Student: The target is a WGR domain-containing protein from Phyllobacteriaceae, possibly just one domain of it, and the binder is a nanobody, numbered sequentially.

Target: MQDKSDPAVIVSDLCSRVTGGGVSVYIQIYRLEHETAWTLEVVDHEGASTVFDDKFETDQAALDAAMRVIEDEGIRTFVDDRSGTLH

Starting design: QVQLQESGGGLVQAGGSLRLSCAASGIIISNDIVAWYRQTPGKQRERIAIILSGGSTYYVDSVKGRFTISRDDAKNTMYLQMNSLIPEDTAVYYCNLIRIRFGPNSEFWGRGTQVTVSS

Computed backbone of the complex, before any changes:
């Protein structure tokens, strides 16, 4: 067996760039190889990130959650106010 | 045309160090996911280091503490610093870049550079 203590990161094909309100953000969706849940991280143009506390059962659910925040609260939630709240 | 061009490979004694470089052309690196892979004959290509968008890094256990991935966006170049090399590190090393897009992401590969660690 290979000696393994730090599993690979799986990056979703659903990672997306979204532009609006004069800014762009990168929706980054990934999980550790040994986990089944996906992490959602939204990165602004300057490389600062918002990592959602909730994990998602599918990469599509993570993308939908990011898009819902953008639709409901505006894309600048990830740029101007980095305290993004997801209930 | 997007090209990734590795350099810095070669022959080195065990315990030595090398720094691999991967220069990008035809694309400007910006919040892209960047990684280094290696492959030995008869085995599948293994991702050994990655920088996610936002800067987080991950390493496989066999190189953790010895290798450091980095990028310099101003020079449009990514790096792999390899210290404390052992013969098991002998492989062809490839750089990899994933451009996050609206729609399917784009993935680019370098042509590889040979690293040989002699005992």
């Amino acid at each position: 067996m290979q000696d393994k203590s730090d599993p690979a990161v799986i990056v979703s094909d659903l990672c997306s760039r979204v532009t609006g309100g004069g800014v762009s953000v990168y929706i980054q969706i990934y999980r550790l190889e040994h986990e089944t849940a996906w992490t959602l991280e939204v990165v602004d143009h300057e490389g600062a990130s918002t990592v959602f506390d909730d994990k998602f059962e599918t990469d599509q659910a993570a993308l939908d959650a990011a898009m819902r925040v953008i639709e409901d609260e505006g894309i600048r939630t990830f740029v101007d106010d980095r305290s993004g709240t997801l209930h | 045309q997007v090209q990734l061009q590795e350099s810095g490979g070669g022959l080195v004694q065990a315990g030595g160090s090398l720094r691999l470089s991967c220069a990008a052309s035809g694309i400007i690196i910006s919040n892209d996911i960047v990684a280094w892979y290696r492959q030995t004959p008869g085995k599948q290509r293994e991702r050994i280091a990655i920088i996610l968008s936002g800067g987080s890094t991950y390493y496989v256990d066999s190189v953790k503490g010895r290798f450091t991935i980095s990028r310099d966006d101003a020079k449009n170049t990514m790096y792999l610093q390899m210290n404390s090399l052992i013969p098991e590190d002998t492989a062809v090393y490839y750089c990899n870049l994933i451009r996050i897009r609206f729609g399917p992401n784009s993935e680019f590969w370098g042509r590889g550079t040979q690293v040989t660690v002699s005992s």

How does the binder sit?

Tutor: Structures and outcomes here are all computed, so any statement about binding is a prediction, not a measurement. In CDR1, N31 rests against target Y26 and hydrogen-bonds to the backbone of target D44 and H45, while I33 meets target V11. In CDR2, L52 and Y58 cover target V9, Y30 and L32, and the S53 backbone bonds to target Q28. CDR3's I100 lies against target C15, S16 and Y26. Framework R47 and D61 bond to the target's V9 backbone and S5, respectively.

Student: What does F102→Y in CDR3 do?

Tutor: It ranks worse. F102 only grazes target R17, and with the added hydroxyl the binder has no reliable placement. The contacts don't explain why.

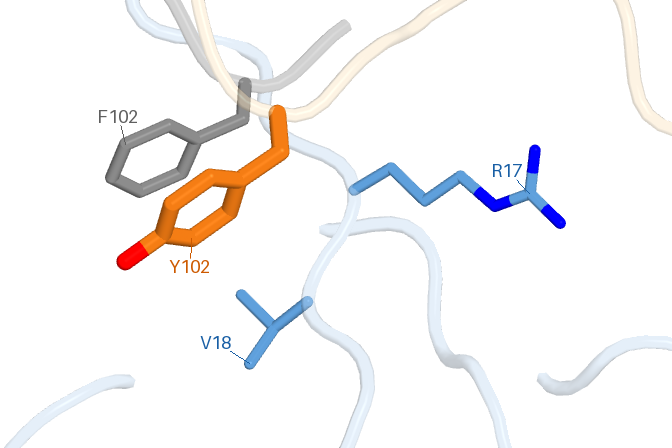
F102→Y near target R17 and V18, with the old side chain gray, the new one orange and target residues blue. Only one of the repeated predictions is pictured each time, with dashes for its possible hydrogen bonds; the discussion ignores those that don't recur across predictions.

Student: And I100→L/F102→Y?

Tutor: This candidate ranks better and becomes the running best. L100 keeps isoleucine's partners, Y102 bonds backbone to backbone with target R17, and the binder's S53 side chain now engages target Q28. Since F102→Y alone ranks worse, leucine makes the difference, perhaps because branching farther from the backbone lets the loop settle.

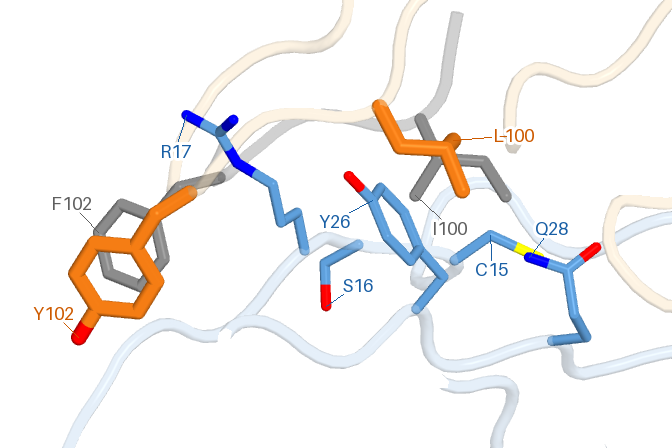
I100→L/F102→Y with target C15, S16, R17, Y26 and Q28.

Student: Next is N31→L/L52→V.

Tutor: It ranks far worse, with no dependable pose. N31 had touched target Y26, and L52 target V11 and Y30. Losing a polar amide or shortening a hydrophobic side chain could each be responsible.

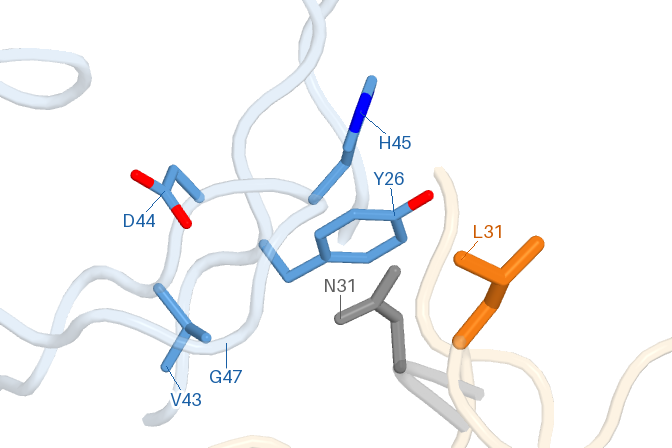
N31→L, laid onto the earlier pose, near target Y26, V43, D44 and H45.

Student: How does Y58→V/R101→K fare?

Tutor: Far worse, and the placement becomes uncertain. Valine may be too short to replace the ring against target V9 and L32. R101 bonds to target R17 through its backbone, which lysine could also do, but neither substitution is isolated.

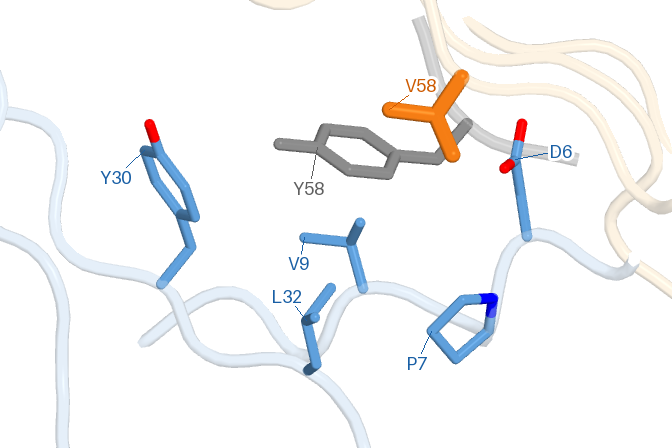
Y58→V near target V9, Y30 and L32.

Student: What about N31→L/L100→I?

Tutor: The pair ranks worse, without a settled pose. It removes the amide beside target Y26 and restores isoleucine where leucine met target C15, S16 and Y26. That fits the earlier preference for leucine, though N31→L may contribute.

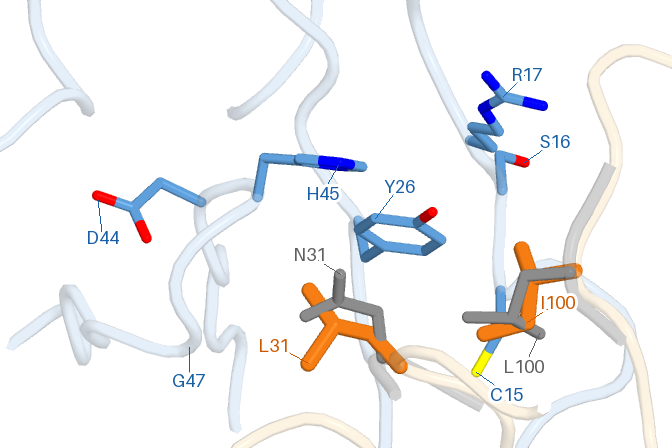
N31→L/L100→I near target C15, S16, R17 and Y26.

Student: And S53→G/R99→Y?

Tutor: These rank better and are carried forward. G53 gives up serine's side-chain contacts with target Q28 but keeps the backbone bond. R99 had no stable partner, whereas Y99 lies against target R17 and hydrogen-bonds to it. In CDR1, S30 gains bonds to target Y26, and N31 reaches target V43. This candidate cannot divide the credit.

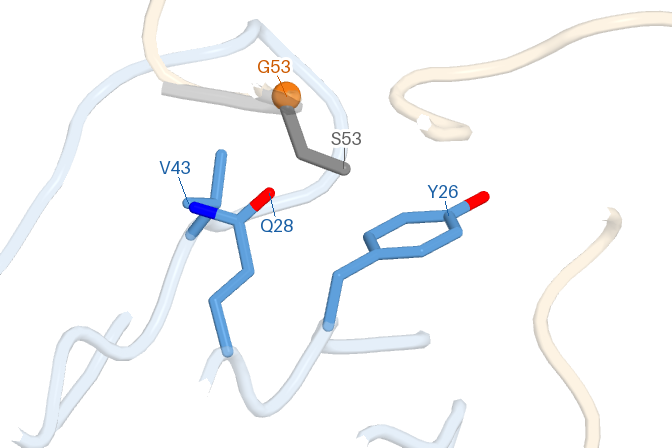
S53→G near target Y26, Q28 and V43.

Student: What happens with S30→D/L100→Y?

Tutor: The ranking is far worse, and no convincing pose emerges. Aspartate cannot donate a hydrogen bond as serine can beside target Y26, and it brings negative charge. Tyrosine may crowd leucine's space against target C15, S16 and Y26. Either could matter.

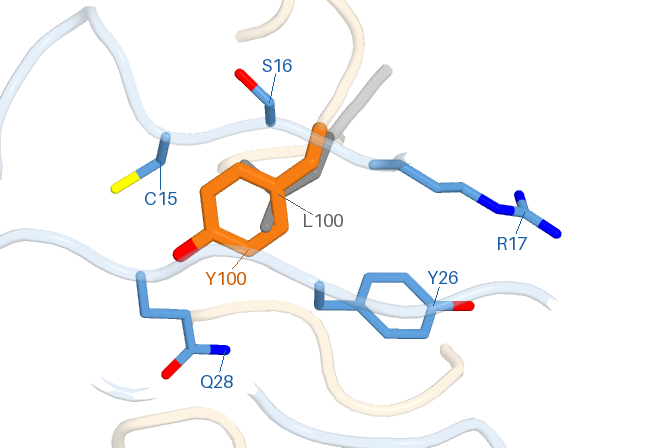
L100→Y near target C15, S16, R17 and Y26.

Student: What about S56→L in CDR2?

Tutor: It ranks better, giving a new running best. Serine had no lasting target contact, while leucine reaches target Y30. Covering that aromatic ring with a nonpolar side chain plausibly explains the gain.

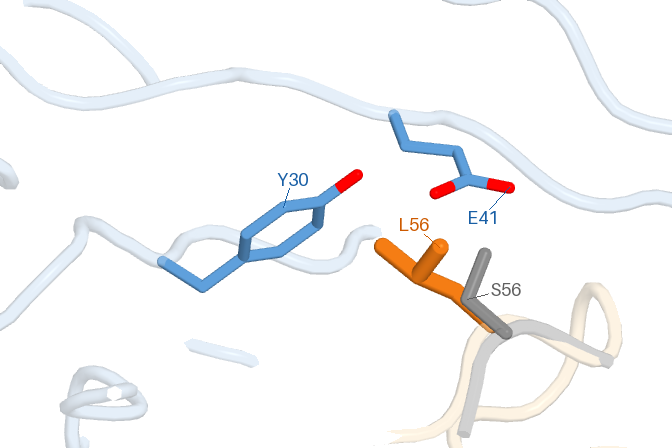
S56→L near target Y30 and E41.

Student: Then L52→K/L56→Q?

Tutor: That ranks far worse, leaving the pose unresolved. Both leucines had leaned on target Y30, so charged and polar replacements probably suit this hydrophobic contact poorly.

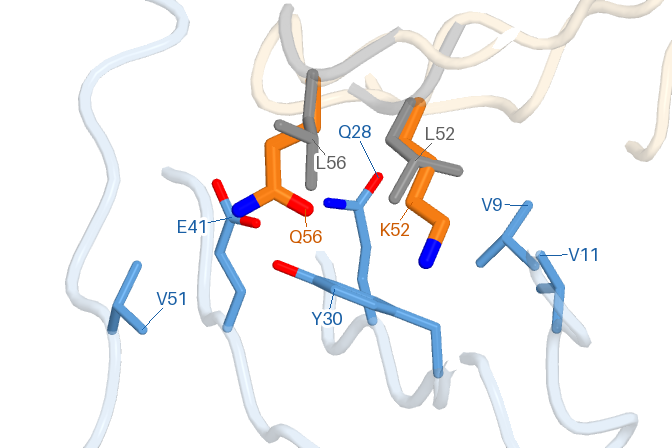
L52→K/L56→Q, laid onto the earlier pose, near target V9, V11, Y30 and E41.

Student: What does Y99→R do?

Tutor: The reversal ranks worse. Tyrosine's contact and hydrogen bond with target R17 give way to neighboring positive charges, which likely repel. Binder R101 gains a backbone bond to that arginine, but L100 loses its own, and I33 leaves target C15. This isolates a benefit from Y99.

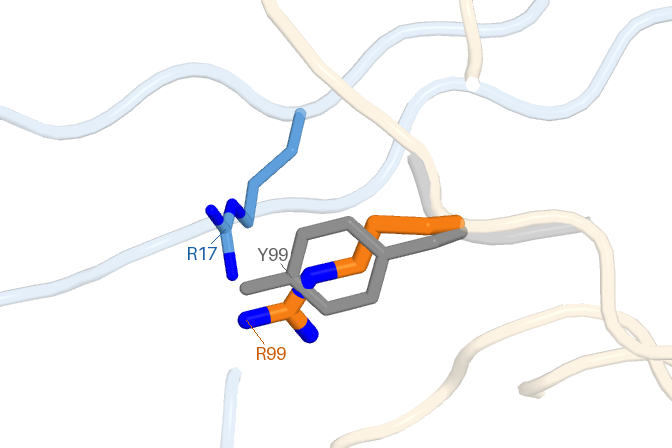
Y99→R beside target R17.

Student: And S30→T/L100→N?

Tutor: This candidate ranks far worse and has no trustworthy placement. Threonine keeps a hydroxyl but adds a methyl beside target Y26. Asparagine puts a polar group where leucine nestled among target C15, S16, R17 and Y26. That seems the likelier problem, but remains an inference.

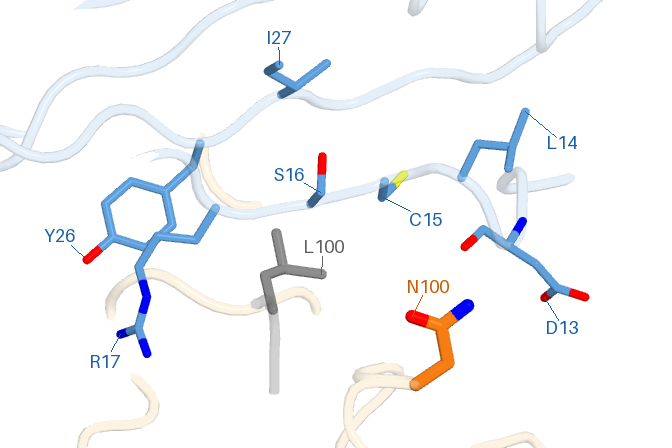
L100→N, laid onto the earlier pose, near target C15, S16, R17 and Y26.

Student: How about Y58→F/N105→P?

Tutor: Together they rank better and join the running best. F58 still covers target V9 and L32, so those contacts need no hydroxyl. In CDR3, P105 trades asparagine's bond to the target C15 backbone for contact with target D13, and may stiffen the loop. Binder R101 gains a backbone bond to target R17, while I33 loses target C15. Neither substitution earns the credit alone.

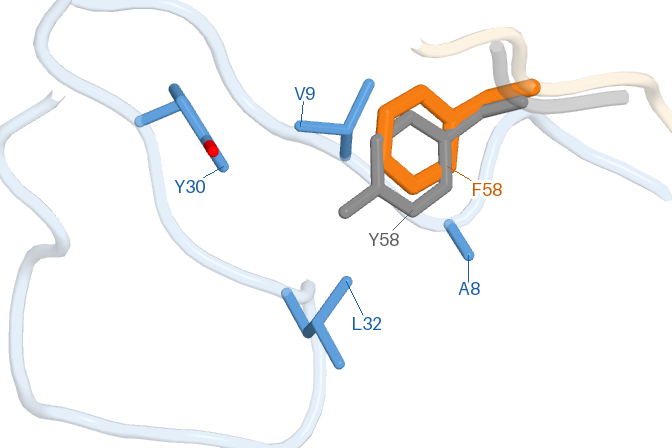
Y58→F near target V9, Y30 and L32.

Student: What comes of G103→A?

Tutor: It ranks worse. Glycine only brushes target C15 and S16, and alanine makes no consistent contact. Yet binder L100, R101 and Y102 all lose their backbone bonds to target R17, and R101 ends up near its like charge. Glycine probably permits a loop shape that alanine resists.

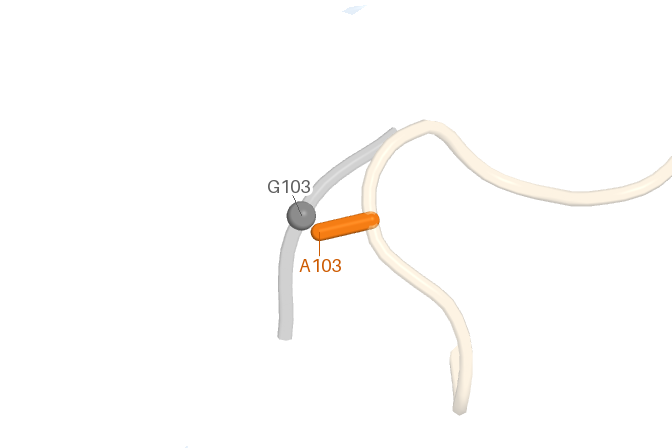
G103→A, with no target residue close enough to draw.

Student: And S30→W/F58→L?

Tutor: Far worse, with no clear pose. Bulky tryptophan removes the hydroxyl that bonded to target Y26, and leucine removes the ring against target V9 and L32. Their effects can't be separated.

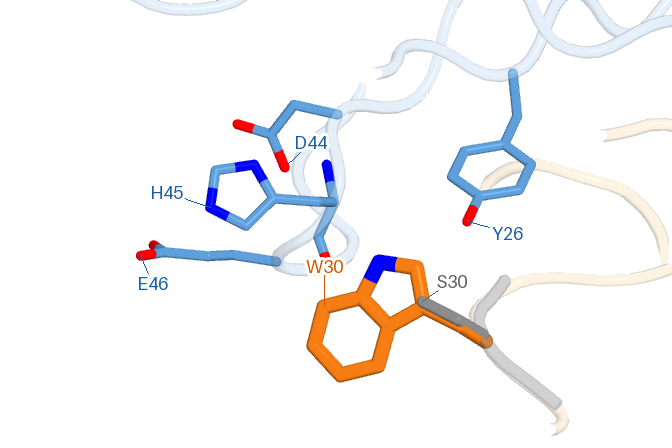
S30→W, laid onto the earlier pose, near target Y26, D44, H45 and E46.

Student: What about N31→I?

Tutor: Even alone, it ranks far worse and unsettles the placement. N31 fits against target Y26 and V43 while bonding to the backbone of target D44 and H45. Isoleucine's side chain cannot make such bonds, and neither can the leucine tried earlier, so the amide appears important.

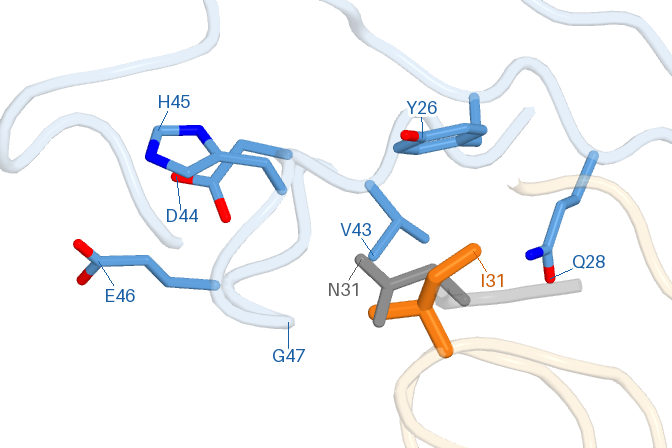
N31→I near target Y26, V43, D44 and H45.

Student: And L56→F/R101→L?

Tutor: The result ranks far worse. F56 meets target E41 and V51 instead of Y30. L101 keeps the backbone bond to target R17, but binder Y102 loses its own. Leaving the target's Y30 ring or disturbing CDR3 could each explain the drop.

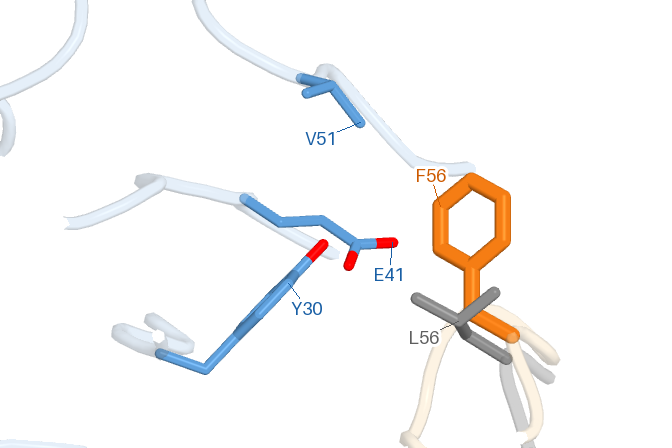
L56→F near target Y30, E41 and V51.

Student: What does Y102→L do?

Tutor: It ranks about the same, so the running best keeps tyrosine. Both residues bond to target R17 backbone to backbone, which suggests the ring adds little in this design.

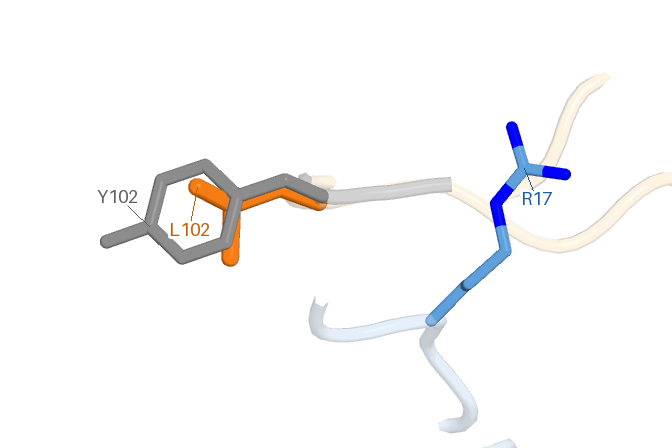
Y102→L beside target R17.

Student: Which design is best overall?

Tutor: The one carrying S53→G/S56→L/Y58→F/R99→Y/I100→L/F102→Y/N105→P. It ranks far better than the start, and its predicted interface is moderately confident.

Final design: QVQLQESGGGLVQAGGSLRLSCAASGIIISNDIVAWYRQTPGKQRERIAIILGGGLTFYVDSVKGRFTISRDDAKNTMYLQMNSLIPEDTAVYYCNLIYLRYGPPSEFWGRGTQVTVSS

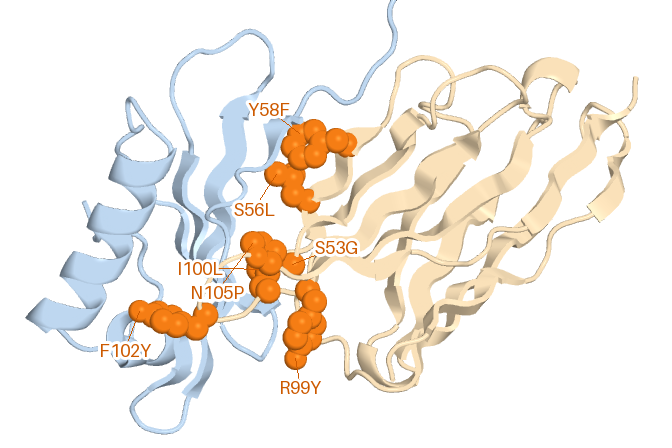
The final complex, with the target pale blue, the binder pale orange and side chains that differ from the start as orange spheres.

Student: So what does this target want from a binder?

Tutor: The predictions favor small polar residues in CDR1: S30 bonding to target Y26, and N31 to the backbone of target D44 and H45. In CDR2, they favor leucines at 52 and 56 against target Y30, and an aromatic ring at 58 over target V9 and L32. Framework R47, V60 and D61, never varied, meet the target's N-terminal stretch.

In CDR3, they favor Y99 beside target R17, L100 against target C15, S16 and Y26, and G103, which seems to preserve the backbone bonds to target R17. Position 102 accepts tyrosine or leucine.

They disfavor a hydrophobic residue at binder position 31, arginine at 99 and alanine at 103. With less certainty, because the substitutions come in pairs, they also argue against replacing S30, making 52 or 56 polar, shrinking 58, or putting a polar or bulky residue at 100.